The target is small ribosomal subunit protein bS20, from Bacteria candidate phyla.

Target sequence: MPNLRTSIKDLRQTKRRTVFNDRLRNRIKKATKRFNTLIEEKKLDEATKALPQVNKVLDKAAKKHIIKKGNASRNKSRLASKLNKLAQDNVNTSKKSD

Starting nanobody, numbered sequentially along the chain: QVQLQESGGGLVQAGGSLRLSCAASAADIRDYIMGWYRQAPGKERAAAAAALIFPGGIAADSVKGRFTISRDNAKNTVYLQMNSLKPEDTAVYYCAARRLGYSPRWYWGQGTQVTVSS

A model of the two together, with the target as the first chain:
């Protein structure tokens, strides 16, 4: 079947890298989903506290080469824009008095 | 209770620049969402300069690159740098603040007039 001297070492390293990468990708998905849920529920304060945590995971993933730096930057910008819009809507719906 | 005082408005020629300041007192701005709003004559107050600064240093770039919001924590002051000004930017500019984790009240300054001439 295999006609080369396949290293069991290479197979083990590939498996370890796959597990690490999948765990980090899963952290991104979970953190982003939590943030988006807070946005959808109009929870401005909670979303504001959650965004730095998502950005930290995105930055770690870019540093570990799981995603491109540009990809991380675009995601951070998109999430920040969602928070900005929620905060602007909050201002617009708040009663302002003198 | 946070108190906000805007300054730096004035008359400027189209294409020019201004930097608005919002000095805060009686509270630490690091605990607040801070932003700039404007109201042109005969119009409703709009989030036209609506870049916000969040606790933790997060700023959303919601202005098309002409206006930049920044913060100086040591001076307890938020700035709005306005470049490439147009007559349409003529308005009273207001600083607004909301403290996280407390009452959902927004506090407003008195406003500073910006007039952009042709």
């Amino acid at each position: 079947m295999p006609n080369l001297r396949t290293s069991i070492k290479d197979l083990r390293q590939t498996k370890r890298r796959t597990v690490f990468n999948d765990r980090l990708r899963n952290r991104i998905k979970k953190a982003t989903k939590r943030f988006n849920t807070l946005i959808e529920e109009k929870k401005l304060d909670e979303a504001t506290k959650a965004l730095p945590q998502v950005n930290k995971v995105l930055d770690k993933a870019a540093k570990k080469h799981i995603i491109k730096k540009g990809n991380a930057s675009r995601n951070k910008s998109r999430l920040a824009s969602k928070l900005n819009k929620l905060a602007q809507d909050n201002v617009n719906t708040s009663k302002k008095s003198d | 209770q946070v108190q906000l005082q805007e300054s730096g408005g004035g008359l400027v020629q189209a294409g020019g620049s201004l930097r608005l300041s919002c000095a805060a007192s009686a509270a630490d701005i690091r605990d607040y969402i801070m932003g700039w709003y404007r109201q042109a004559p005969g119009k409703e107050r709009a989030a036209a300069a609506a870049a916000l600064i969040f606790p933790g240093g997060i700023a959303a770039d919601s202005v098309k690159g002409r206006f930049t919001i920044s913060r100086d924590n040591a001076k307890n002051t938020v700035y709005l740098q306005m470049n490439s000004l147009k007559p349409e930017d003529t308005a009273v500019y207001y600083c607004a603040a909301r403290r996280l984790g407390y009452s959902p009240r927004w506090y407003w300054g008195q406003g500073t007039q910006v007039t952009v001439s042709s």

All structures here are models, and every effect on binding is predicted from them rather than measured.

## Variant 1: L52D

Checked in silico, L52D in the binder's CDR2 looks like a large downgrade. The leucine rests against target N84, whereas the aspartate variant cannot be placed reliably on the target. A plausible reason is the cost of stripping water from a charged group at the interface. The starting design remains the parent sequence.

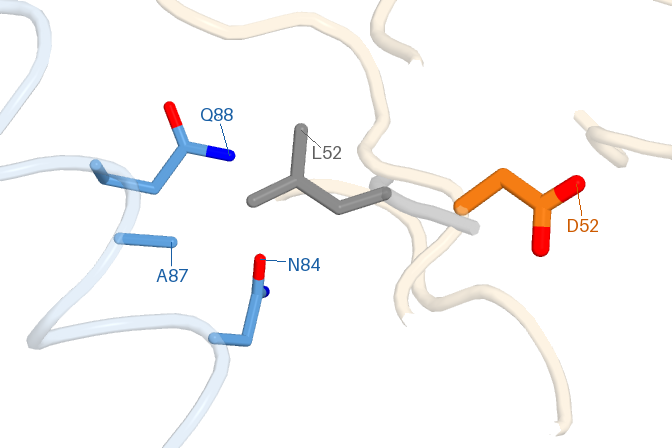
L52D laid onto the parent's pose, with the old side chain gray, the new one orange, and target N84, A87 and Q88 blue. Throughout, dashed lines are the polar contacts of just the one model drawn; the discussion ignores those that don't recur across predictions.

## Variant 2: A50V/Y102E

With A50V/Y102E, in CDR2 and CDR3 respectively, predicted binding improves on the parent sequence. A50 only grazes target N84, and V50, Y102 and E102 make no lasting target contact. Elsewhere, binder A49 gains contact with target Q88, and binder L100 with target K49. The benefit may be indirect, and neither replacement can be credited alone. Both are carried forward.

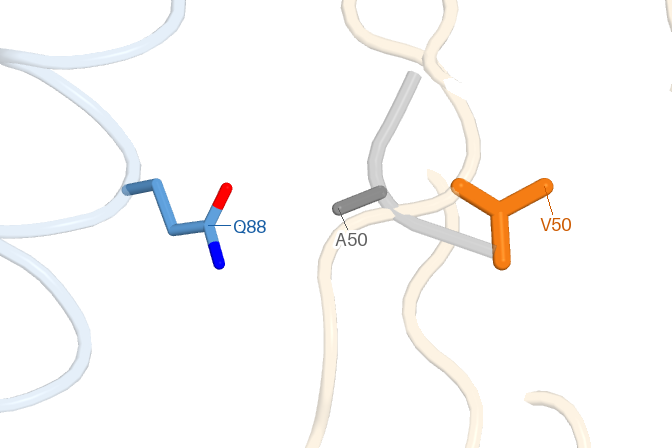
A50V, shown with target Q88.

## Variant 3: L100I/G101Q

The modeled effect of L100I/G101Q in CDR3 is sharply reduced target engagement. In the parent sequence, L100 lies against target D45, T48 and K49, and the G101 backbone hydrogen-bonds to D45. The variant has no dependable bound arrangement, and this pair alone cannot show which replacement is responsible. It is set aside.

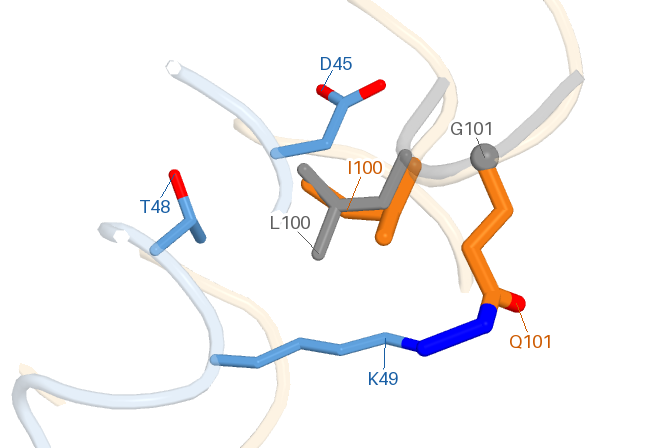
L100I/G101Q, shown with target D45, T48 and K49.

## Variant 4: L100I

Checked computationally on its own, L100I looks like an upgrade and is kept. Isoleucine touches the same target residues, D45, T48 and K49, while binder A49 trades its packing against target Q88 for a backbone hydrogen bond. The β-branched side chain may fit this helical surface better. This points to G101Q as the problem in the previous pair, perhaps because the loop needs glycine's small size or backbone freedom.

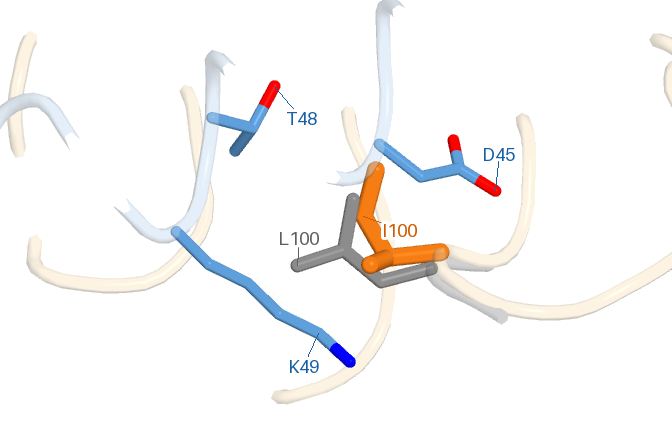
L100I, shown with target D45, T48 and K49.

## Variant 5: F54Y

With F54Y in CDR2, predicted binding deteriorates relative to the parent sequence. F54 sits against target T48, L83, N84 and A87. Tyrosine adds hydrogen bonds to N84 and the backbone of L83 and N84, but gives up A87. Binder W106 picks up A87, while binder A60 loses N84. The new bonds may not repay the cost of desolvating the hydroxyl. F54 stays.

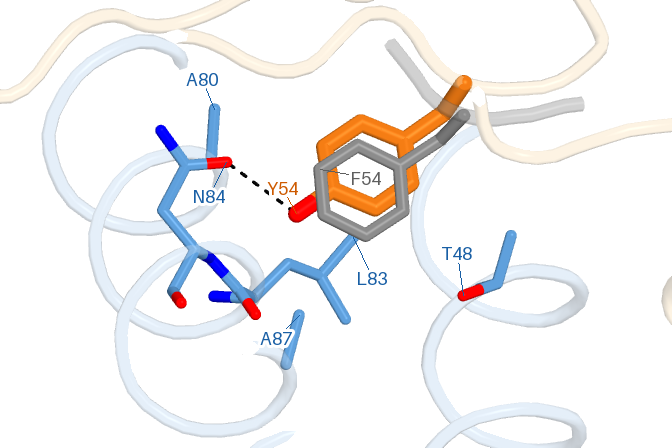
F54Y, shown with target T48, A80, L83, N84 and A87.

## Variant 6: I100Y/W106S

The computed effect of I100Y/W106S in CDR3 is a large drop in engagement. In the parent sequence, I100 covers target D45, T48 and K49, while W106 hydrogen-bonds to target N90 and touches V91. No credible complex emerges for the variant. Crowding by tyrosine, loss of the indole, or both could be responsible, and neither replacement is kept.

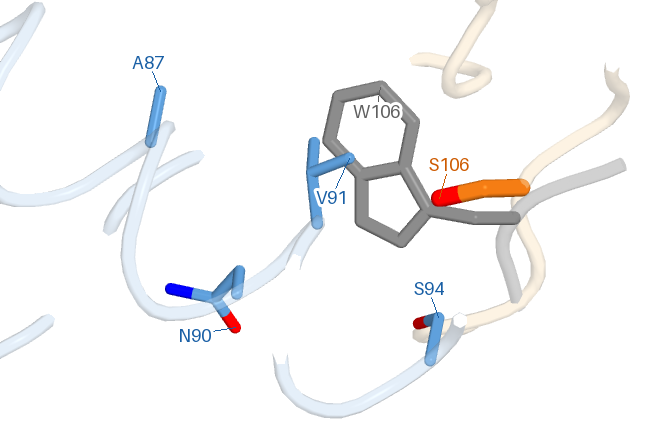
W106S, shown with target A87, N90, V91 and S94.

## Variant 7: R105S

In silico, R105S in CDR3 looks like a downgrade. Neither arginine nor serine holds a persistent contact with the target, so the contacts do not explain the result. R105 is retained.

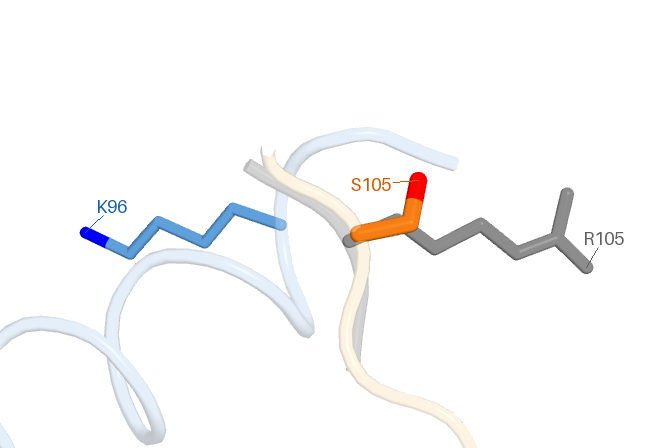
R105S, shown with target K96.

## Variant 8: L52F

With L52F in CDR2, binding is predicted to improve. Leucine reaches only target N84, whereas phenylalanine extends along that helix to A87, Q88 and V91 as well. Binder A49 reverts from hydrogen bonding with Q88 to packing against it. A flat, uncharged ring appears to suit this surface, and F52 enters the parent sequence.

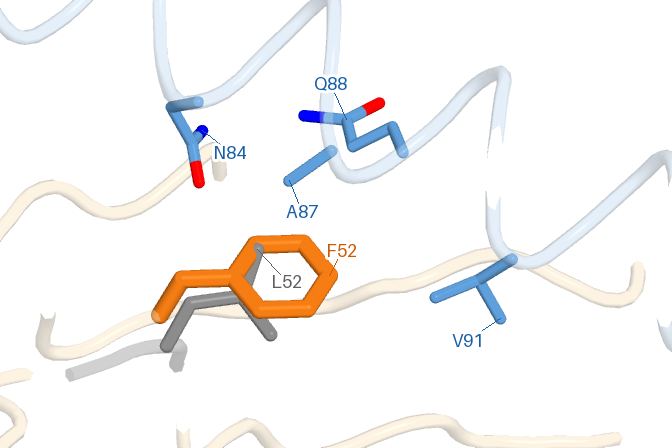
L52F, shown with target N84, A87, Q88 and V91.

## Variant 9: F52E

F52E greatly reduces modeled engagement relative to the parent sequence. The ring spanning target N84, A87, Q88 and V91 is gone, and the binder's placement becomes uncertain. Glutamate is longer than aspartate yet also fares badly, which suggests a problem of charge more than reach. The replacement is dropped.

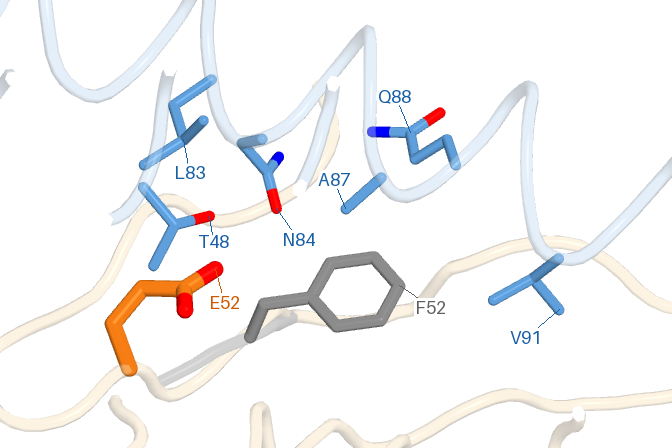
F52E laid onto the parent's pose, with target T48, L83, N84, A87, Q88 and V91.

## Variant 10: P104E

Checked in silico, P104E in CDR3 looks like a wash. Proline only brushes target D45, and glutamate forms no consistent contact. The position seems peripheral enough to tolerate this change, but the parent sequence keeps P104.

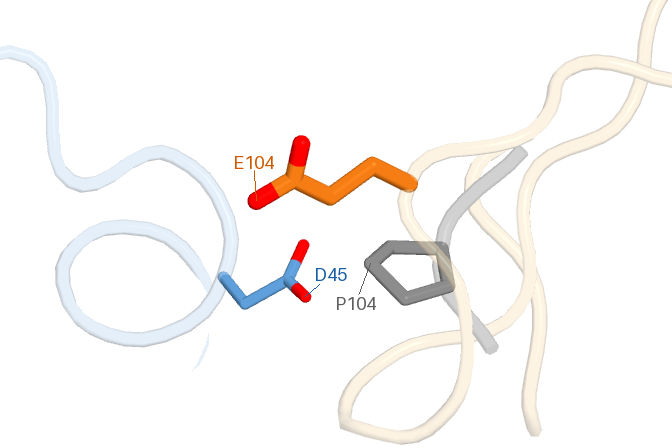
P104E, shown with target D45.

## Variant 11: W106V

With W106V in CDR3, predicted binding deteriorates severely. Tryptophan offers a hydrogen bond to target N90 and a broad surface to V91, and with valine the binder finds no well-defined seat. Valine is nonpolar but small and has no side-chain donor, so hydrophobicity alone seems insufficient. W106S may likewise have been enough to harm the earlier pair. W106 stays.

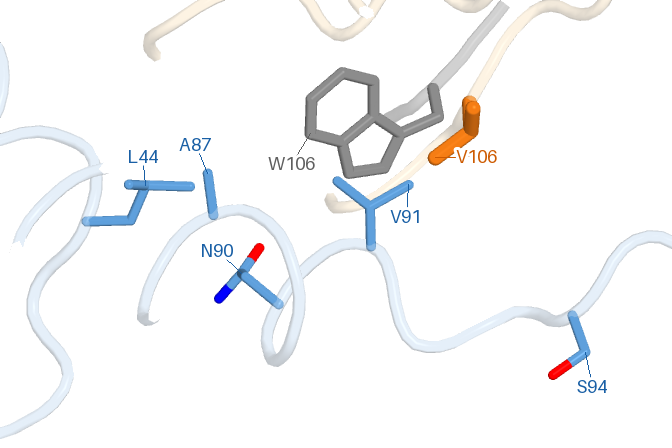
W106V, shown with target L44, A87, N90, V91 and S94.

## Variant 12: F52K

The expected effect of F52K is far weaker engagement. Lysine removes the ring lying along target N84, A87, Q88 and V91, and leaves no trustworthy model of the complex. Charges of both signs now fare badly here, consistent with a partly buried site. The parent sequence is unchanged.

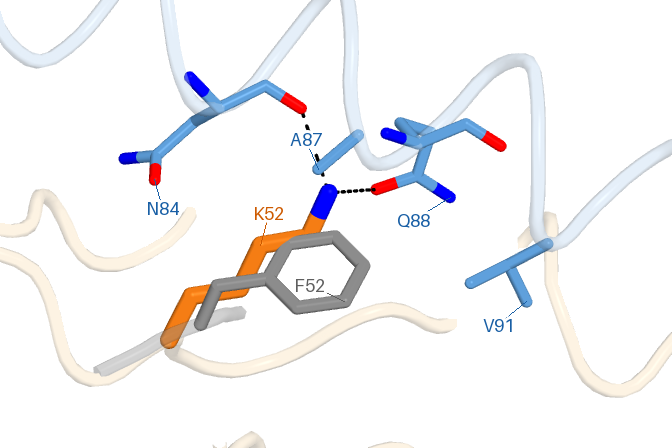
F52K, shown with target N84, A87, Q88 and V91.

## Variant 13: F54S

By computation, F54S looks like a major downgrade. In the current parent sequence, F54 bridges target T48 on one helix and L83 and A87 on another. Serine is probably too small and polar to fill that space, and the variant settles into no convincing position. It is discarded.

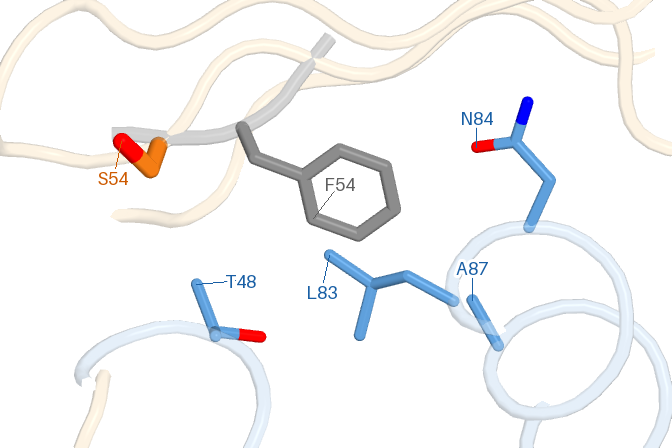
F54S, shown with target T48, L83, N84 and A87.

## Variant 14: F54W

With F54W, predicted binding falls far below that of the parent sequence. Tryptophan keeps target T48 and L83 but exchanges A87 for N84. Binder F52 loses target Q88 and V91, and binder A60 loses N84, although binder A47 gains a backbone hydrogen bond to Q88. The larger ring seems to fit only at its neighbors' expense. F54 is retained.

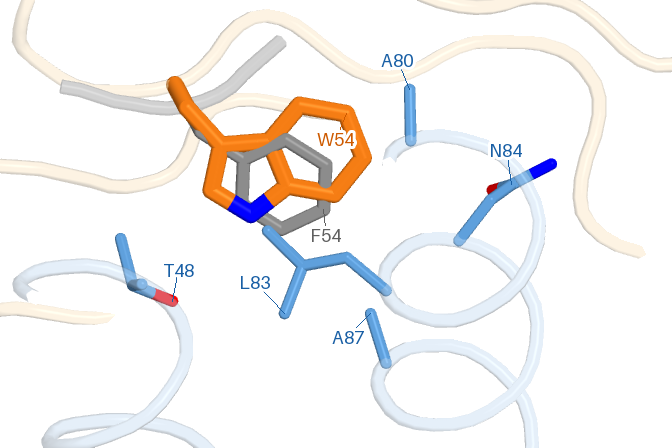
F54W, shown with target T48, A80, L83, N84 and A87.

## Variant 15: F52H

The modeled effect of F52H is improved engagement, and it is carried forward. Histidine keeps the contact with target A87, gives up Q88 and V91, and hydrogen-bonds to N84 where phenylalanine simply rests against it. Its ring is mostly uncharged at neutral pH, which may let it supply a polar bond without the penalty seen for aspartate, glutamate and lysine. A well-placed bond can apparently outweigh broader coverage.

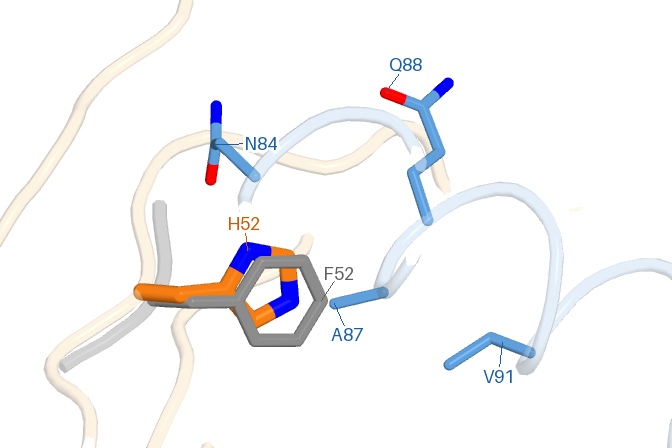
F52H, shown with target N84, A87, Q88 and V91.

## Variant 16: R98F

Checked in silico, R98F in CDR3 looks like a steep downgrade. Arginine lies against target L44, forms a salt bridge with D45 and hydrogen-bonds to N90. Phenylalanine touches L44 and D45 but makes neither polar interaction. Binder F54, A60 and S62 also lose their respective links to target T48, A80 and N84, suggesting that arginine helps position the wider interface. R98 stays.

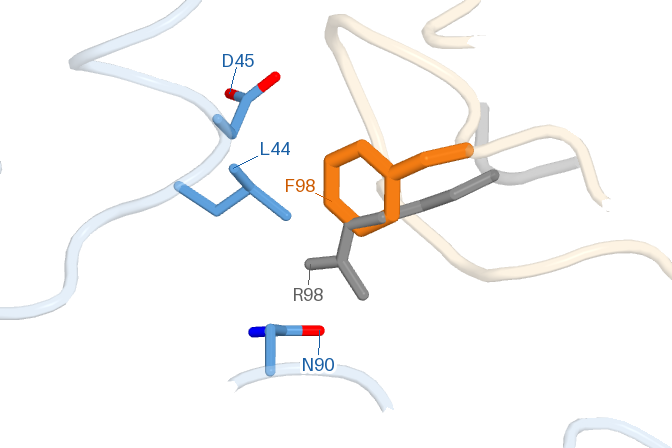
R98F, shown with target L44, D45 and N90.

## Variant 17: F54Y alongside H52

With F54Y in the parent sequence that now carries H52, predicted binding again deteriorates. Tyrosine once more loses target A87 while hydrogen-bonding to N84 and the backbone of L83 and N84. Binder A49 gains a backbone hydrogen bond to target Q88 and binder H52 adds packing against N84, but binder S62 loses its hydrogen bond to N84. As before, the hydroxyl may cost more than it returns, and it is not kept.

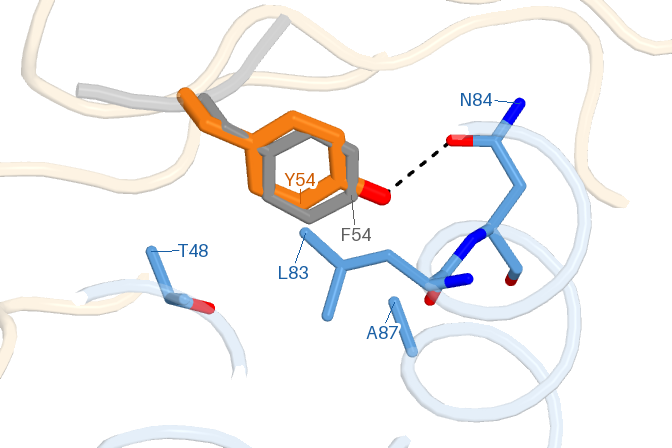
F54Y, shown with target T48, L83, N84 and A87.

## What the predictions favor

The best design overall carries A50V/L52H/L100I/Y102E. It is predicted to bind far better than the starting nanobody, and its interface is modeled with confidence.

Final sequence: QVQLQESGGGLVQAGGSLRLSCAASAADIRDYIMGWYRQAPGKERAAAAVAHIFPGGIAADSVKGRFTISRDNAKNTVYLQMNSLKPEDTAVYYCAARRIGESPRWYWGQGTQVTVSS

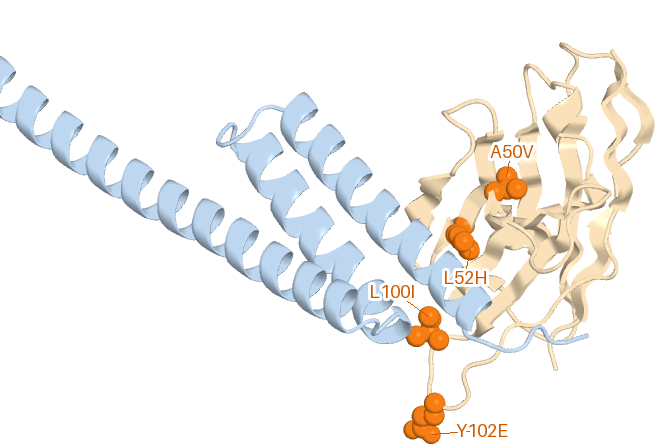
The final complex, with the target pale blue, the binder pale orange, and side chains that differ from the start as orange spheres.

The predictions favor a binder that spans two helical stretches of the target, L44 to P52 and A80 to V91. In CDR2, they favor an uncharged ring at position 52, with histidine, which hydrogen-bonds to target N84, the best of those tried. Position 54 prefers phenylalanine against target T48, L83, N84 and A87.

In CDR3, they favor arginine at 98 to link target D45 and N90, isoleucine at 100 against D45, T48 and K49, glycine at 101 with its backbone bond to D45, and tryptophan at 106 against N90 and V91. Binder I33, P55 and I58 and framework residues Y37, A49, A60, S62 and W108 complete the modeled interface, though their preferences are untested. The binder's V50/E102 pair and R105 are also favored despite lacking stable contacts.

The predictions argue against charge at binder position 52, a smaller, larger or hydroxylated side chain at 54, glutamine at 101, and giving up either the polar reach of R98 or the indole of W106.